Target, a ketosteroid isomerase-related protein from Actinomycetota: MPAQTSVEKVRSYYTCVDKGDVPGLLALFAPDAVYHRPGYPPMNGRTELSRFYRGDRVIETGGHTLNSVTADDGGVAVQGTFAGVLKDGCEVSLRFADFFAFTDDGLFARRDTFFFSPMV

Starting binder, a 65-residue minibinder: SLEEERRHRAILQRLVAEIQRLMVEMKEAGSGGPGNKERIKRLSDLAAQYDHYSYKYIEVIKRNQ

Folding the sequences together gives this model.
Amino acid sequence: MPAQTSVEKVRSYYTCVDKGDVPGLLALFAPDAVYHRPGYPPMNGRTELSRFYRGDRVIETGGHTLNSVTADDGGVAVQGTFAGVLKDGCEVSLRFADFFAFTDDGLFARRDTFFFSPMV
Amino acid sequence: SLEEERRHRAILQRLVAEIQRLMVEMKEAGSGGPGNKERIKRLSDLAAQYDHYSYKYIEVIKRNQ
């Protein structure tokens, strides 16, 4: 039961981000959530997250495919692929992992992203 | 310095190896499987360390150019 609720929220995140629904995806995060992404300093709180998703994110269009979703008490791990087009017109395809931690209220407390591709 | 660059690269390589190993173990155990609560927490911490050091590594490379 709790693992399915957490998995449903994670799937909603990818649906929102792929649609460009920034208000929808921000509502999934706790107000003081932290996001760690390769090549960026930590982003703290909804203001910094909003700035990232509305402007600093270099993706113009794209979609996430979730290859595996592993849930446990208090956390969800995702491994997937992303295929899309950057704002400069370049096509990208990469493998990623995301690790979500949750508040007691079921919001994302933390998101940590790992990219397999930067190794090459 | 080039010594600093080598040190940061070694940290990143170790983090990648550990992340990949734990992800294999996590997938084998499956959702709700034994030890996966702690593995997911550790993977989250390792990913954050990787993100931190990948940011610092980029800064070191810029200084050495």

The site is a stretch of the target's β-strands together with the adjoining loops. The strands present a hydrophobic surface made of A77, A97, F99 and F114, bordered by the polar residues Q79, R110 and D112. One flank runs from H36 to P41, and the other from T70 to the acidic pair D72 and D73. The binder lays two helices across this surface, with the loop that joins them beside target A71 and D72.

No binding was measured, and every structure and outcome described here is a computed prediction. Each candidate carries one swap and is compared with the parent sequence, meaning the best design at that point.

The first candidate is D51→P, in the binder's second helix. D51 rests against target H36, R37 and P38 and hydrogen-bonds to the backbone of R37. In the prediction, this mutant looks like a step backward, and it is set aside. P51 makes no lasting contact with the target. Binder I58 gains a contact with target P38, but binder M23 loses target A97 and F116, and binder G32 loses its hydrogen bond to target D72. Proline has no polar side chain and tends to distort a helix, which may explain why the disturbance reaches so far.

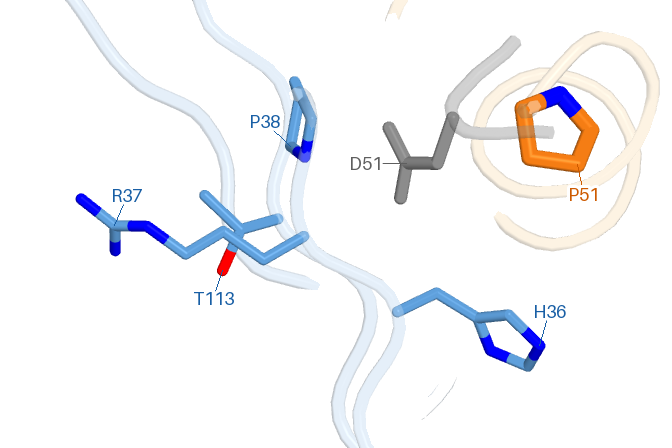
Close-up of D51→P, with the old side chain in gray, the new one in orange, and target H36, R37, P38 and T113 in blue. Each close-up shows one of several predicted models, with close polar atoms joined by dashes; the description keeps to bonds found in a majority of the models.

The swap I40→N falls early in the second helix, where isoleucine lies against target G75 and A77. The variant is predicted to be a far worse binder than the parent sequence, which is retained. The model cannot place it reliably on the target, so no contacts can be assigned to N40. A likely reason is that these small target residues form a shallow nonpolar patch, which isoleucine covers well and where an amide would be buried without good partners.

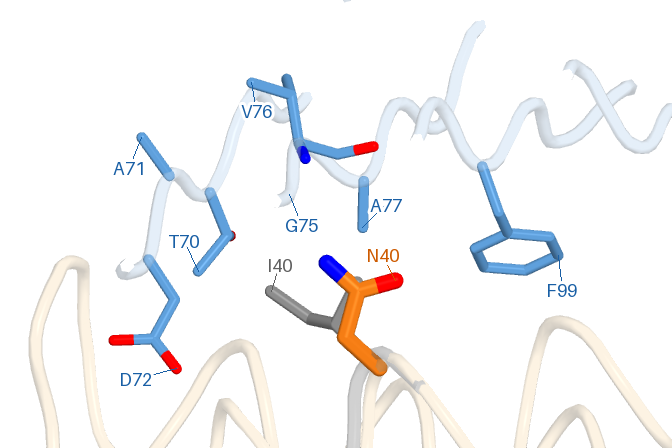
I40→N, shown with target residues including G75, V76, A77 and F99.

In the binder's connecting loop, G30→S replaces a glycine that only grazes target T70. Once this swap is made, the modelled interaction is severely undermined, and the candidate is dropped. No dependable bound arrangement emerges, and so faint an original contact does not explain the loss. The loop may need a backbone conformation that glycine adopts more easily than serine.

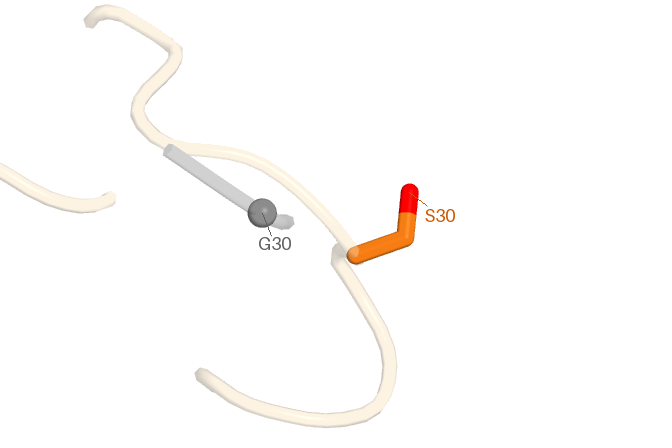
G30→S, with no target residue near enough to be drawn.

The next candidate, K37→I, alters a lysine near the start of the second helix that forms a salt bridge with target D73. Against the parent sequence, it is expected to lose on binding by a wide margin, and it is not kept. I37 leans on target D72 instead, and the hydrogen bond from the binder's G32 backbone to D72 disappears. The probable cost is the exchange of a complementary positive charge for a hydrocarbon side chain beside an acidic part of the target.

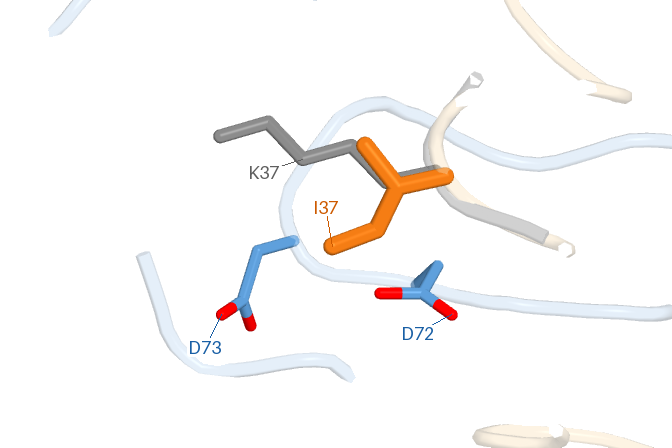
K37→I beside target D72 and D73.

S44→R changes a second-helix serine that hydrogen-bonds to target R110 and D112. Under this swap, predicted affinity falls sharply, so the parent sequence stands. The model finds no convincing way to seat the variant. Arginine could in principle pair with D112, but it is probably too long for the space that serine occupies, and it would bring a positive charge close to R110.

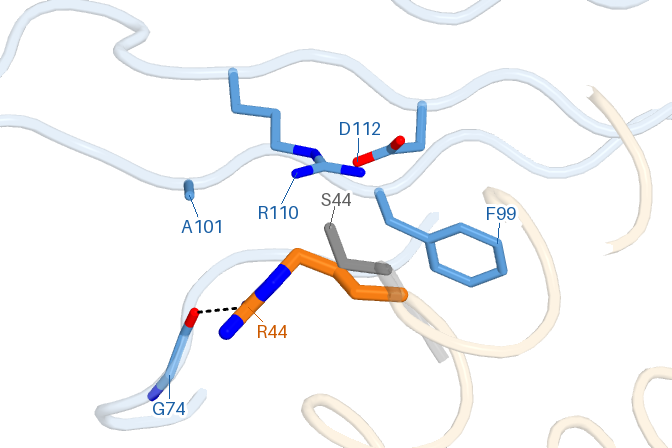
S44→R, shown with target residues including F99, R110 and D112.

In the first helix, V16→S replaces a valine that sits against target F114. According to the structural model, the swap increases binding, and this candidate becomes the parent sequence. S16 still touches F114, and no contact is gained or lost elsewhere, so the contacts do not account for the improvement. Possibly a smaller side chain without valine's β-branch lets the helix settle more comfortably against the aromatic ring.

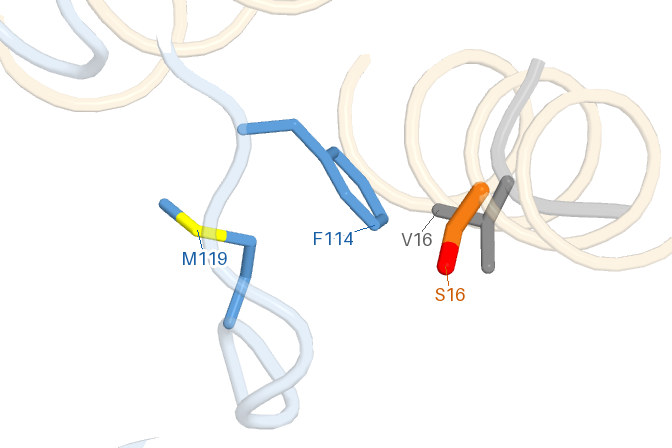
V16→S with target F114 and M119.

With S16 in place, D51→S replaces the aspartate that lies against target H36, R37 and P38 and hydrogen-bonds to the R37 backbone. As modelled, this mutant looks like an improvement, and the parent sequence now carries both S16 and S51. Serine keeps the same packing partners and the hydrogen bond. The gain may come from making those interactions with a small neutral hydroxyl, since a carboxylate is costly to withdraw from water and the aspartate had no salt bridge to the target in compensation.

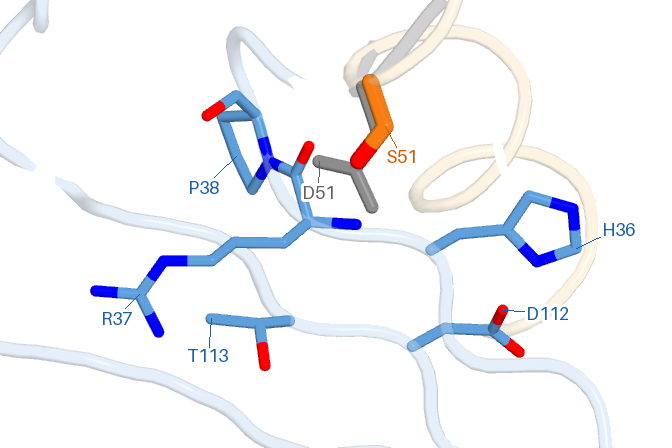
D51→S with target H36, R37, P38, D112 and T113.

Y53→H concerns a second-helix tyrosine that has no persistent contact with the target. The variant is predicted to be about as good a binder as the parent sequence, which stays as it is. H53 is likewise out of contact, although the neighbouring binder residue S54 picks up a hydrogen bond to the backbone of target G39. That bond brings no evident benefit, and the choice between these rings appears to matter little away from the interface.

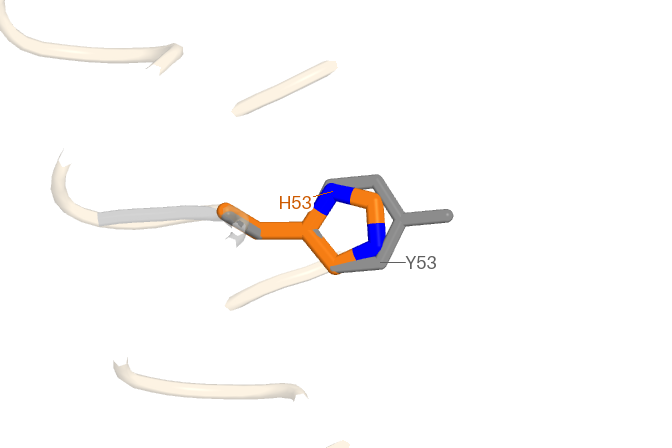
Y53→H, with no target residue within drawing distance.

M26→V shortens a side chain late in the first helix that reaches target T70 and A77. With the swap made, the computed interaction is preserved at about its previous level, and the parent sequence keeps methionine. V26 holds on to T70 but no longer reaches A77. That contact may be dispensable because binder I40 also covers A77.

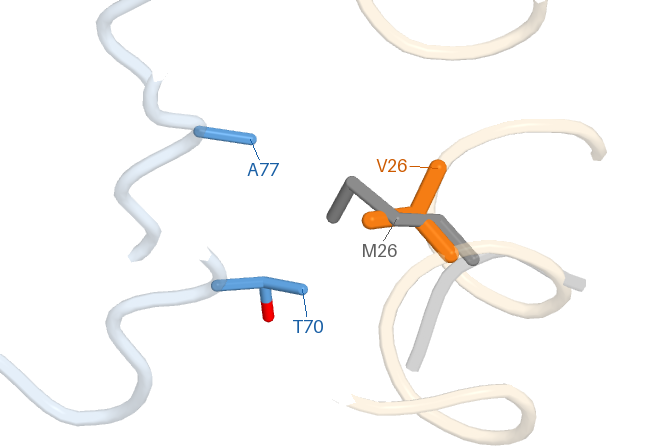
M26→V beside target T70 and A77.

Near the end of the second helix, V60→A trims a valine that does not engage the target. Against the parent sequence, the candidate is expected to tie on binding, and it is not carried forward. A60 also stays clear of the target. Alanine suits a helix, and there is presumably nothing at the interface for it to disturb.

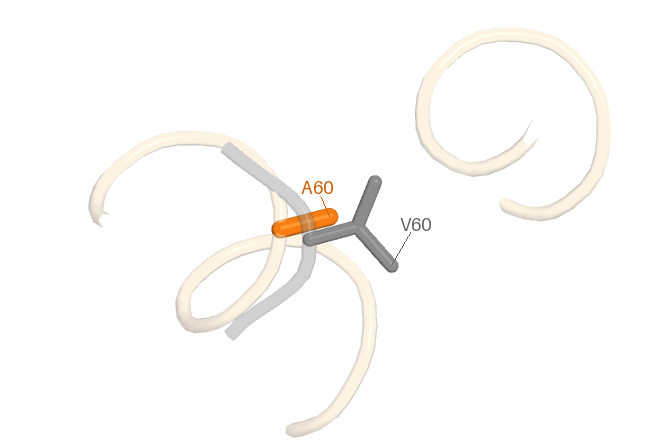
V60→A, with no target residue close enough to appear.

The swap D45→V removes a negative charge from the second helix. D45 forms a salt bridge with target R110 in the starting design, but in the current parent sequence it only brushes that residue. Under D45→V, predicted affinity holds roughly steady, and the parent sequence is unchanged. V45 has no regular target contact, which suggests that the marginal charge pairing contributes little.

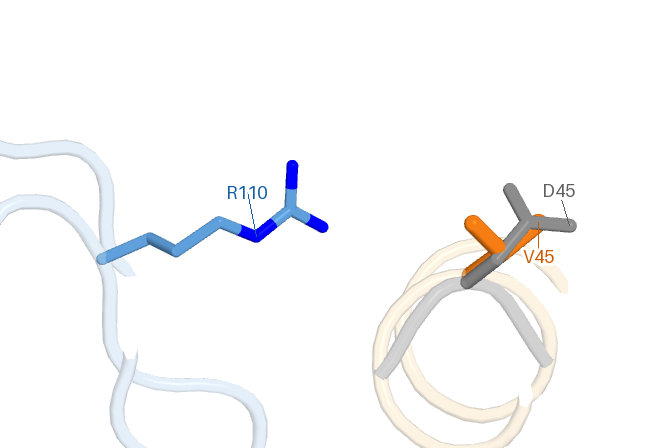
D45→V with target R110.

D45→W puts a large aromatic side chain in place of the same aspartate, at the fringe of target R110. According to the model, this leaves binding essentially unaffected, and the swap is not adopted. Tryptophan can stack against arginine, but W45 forms no stable contact with the target. The position probably has enough open solvent around it to accommodate the bulk.

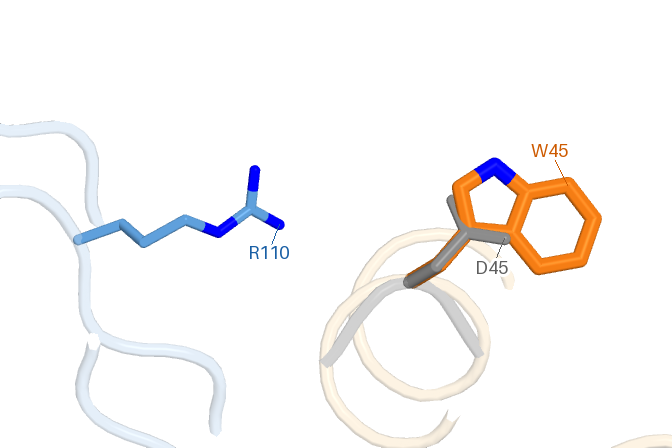
D45→W with target R110.

Back in the connecting loop, G32→R replaces a glycine whose backbone hydrogen-bonds to target D72 and to the backbone of target A71. In the prediction, the mutant looks neither better nor worse, and the parent sequence is retained. R32 does not hold any contact with the target. Binder S31 also loses its hydrogen bond to A71, and binder A47 and S51 lose their contacts with target D112 and P38, respectively, while binder K37 comes to rest on D72. The contacts do not readily explain a tie, though exposed loop hydrogen bonds may be worth little when water can replace them.

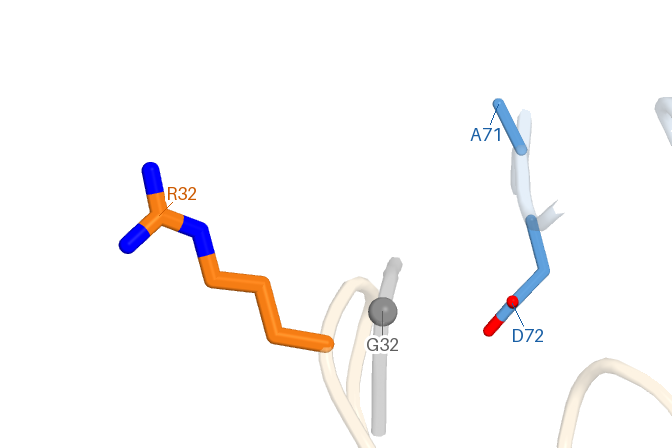
G32→R beside target A71 and D72.

S51→E introduces a longer, acidic side chain where serine fits against target H36, R37 and P38 and bonds to the R37 backbone. This variant is predicted to be a much poorer binder than the parent sequence and is discarded. E51 still touches those residues and extends to target P42, but the hydrogen bond is gone, and binder Y55 loses its contact with target G39. Glutamate is probably too long to reproduce serine's geometry, and it returns a charge to a confined spot.

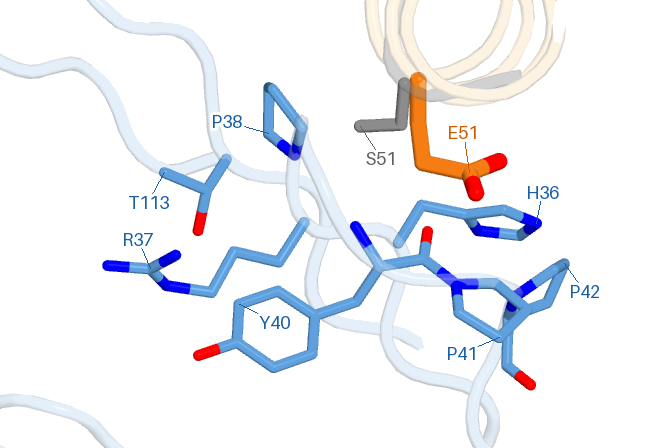
S51→E, shown with target residues including H36, R37, P38 and P42.

The candidate D45→E keeps the charge but lengthens the side chain that skims target R110. After this swap, the modelled interaction remains much as in the parent sequence, which keeps D45. Despite its longer reach, E45 establishes no consistent contact with R110 or any other target residue. Together with the valine and tryptophan results, this implies that position 45 is peripheral to binding.

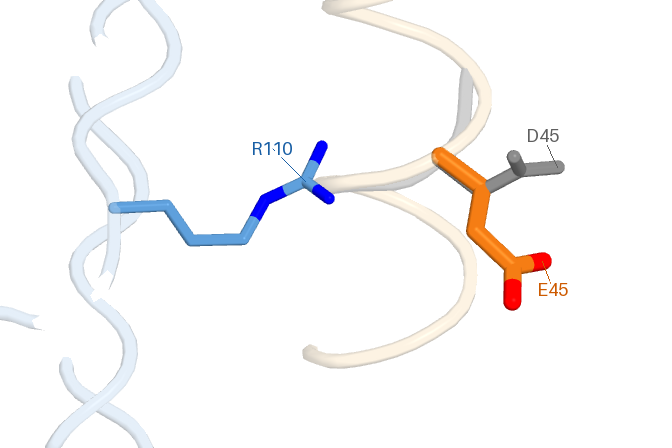
D45→E with target R110.

Y57→R replaces a tyrosine, late in the second helix, that lies against the target's terminal residue V120. Against the parent sequence, the prediction is a likely tie on binding, and the swap is not taken up. R57 gives up the V120 contact, while binder S54 gains a hydrogen bond to the backbone of target G39. These changes may offset each other, or both may be minor at this edge of the site.

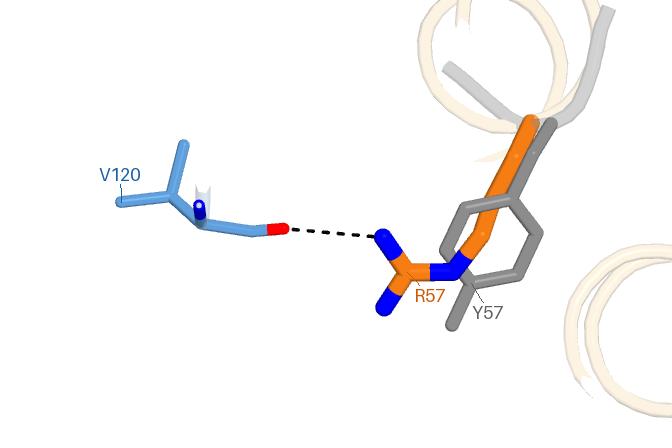
Y57→R beside target V120.

S51→N substitutes a neutral amide for the hydroxyl at the position that meets target H36, R37 and P38 and hydrogen-bonds to the R37 backbone. Under this swap, computed affinity drops steeply, and serine stays. N51 retains those neighbours but bonds to the backbone of H36 instead. Binder D45 regains its salt bridge with target R110, while binder A47 loses target D112 and binder Y50 and S54 both lose P38. The larger side chain appears to shift the helix, suggesting that size and hydrogen-bond geometry matter here even without a charge.

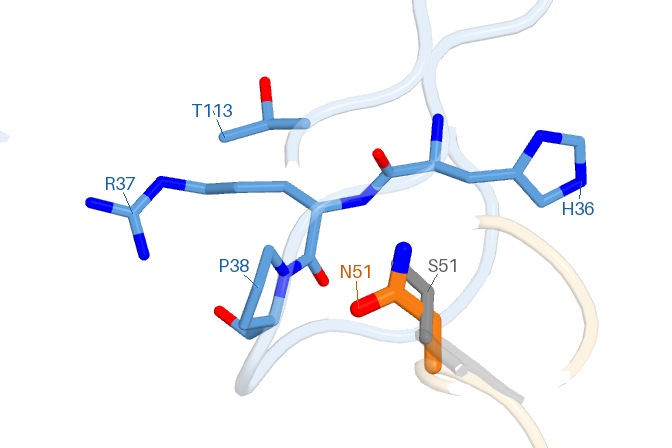
S51→N with target H36, R37, P38 and T113.

S51→F places an aromatic ring where the same serine nestles against target H36, R37 and P38. According to the structural model, the swap greatly decreases binding, and it is rejected. The variant has no trustworthy placement on the target. Phenylalanine's side chain cannot supply the hydrogen bond to R37 and is probably far too bulky for the space.

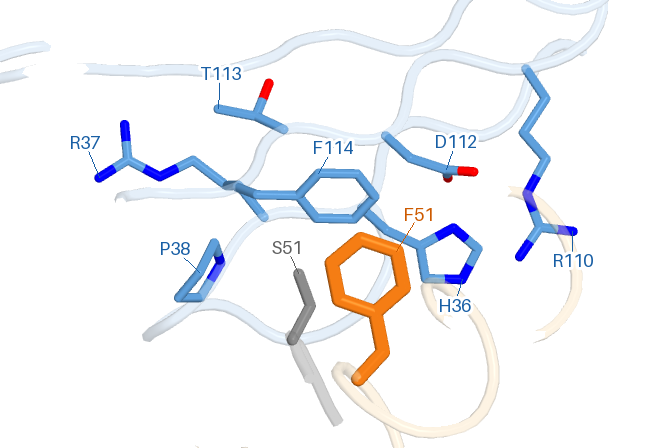
S51→F, shown with target residues including H36, R37, P38, D112 and F114.

The best design overall carries V16→S and D51→S. It is predicted to bind far better than the starting design, and its interface is modelled with confidence.

Final binder: SLEEERRHRAILQRLSAEIQRLMVEMKEAGSGGPGNKERIKRLSDLAAQYSHYSYKYIEVIKRNQ

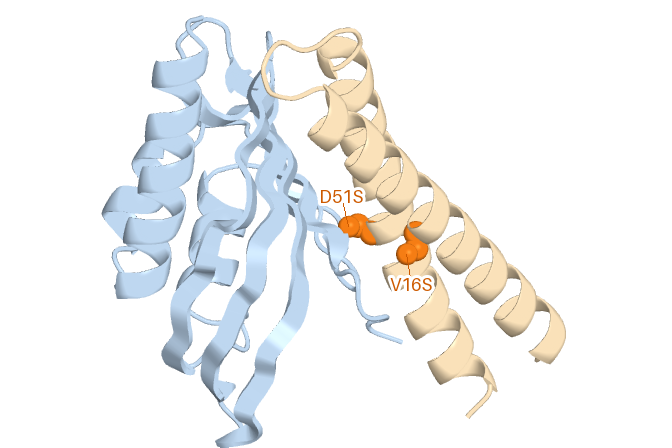
The whole final complex, with the target in pale blue, the binder in pale orange, and the side chains that differ from the start, S16 and S51, as orange spheres.

The predictions favor a binder that covers the target's strands with mostly nonpolar side chains. In the final model, binder M23 lies across target Q79, A97, F99 and F116, binder L43 and A47 meet F99, and binder I19, Q20 and Y50 gather around F114. Binder K27 hydrogen-bonds to target Q79, and binder Y55 covers target G39 to P41. These positions were not varied, so their roles rest on the modelled structure alone.

Among the binder positions that were varied, the predictions favor a hydrophobic residue at 40, over target G75 and A77, and lysine at 37, beside target D73. They favor small side chains at several close approaches: serine at 16 against target F114, serine at 44 bonding to target R110 and D112, and serine at 51 bonding to the backbone of target R37. Glycine is preferred at 30, probably for the shape of the loop. Positions 26, 32, 45, 53, 57 and 60 accept the swaps tried with no clear change in predicted binding. The choices the predictions disfavor are serine at 30, isoleucine at 37, asparagine at 40, arginine at 44, and proline or the larger side chains tried at 51, whether acidic, neutral or aromatic.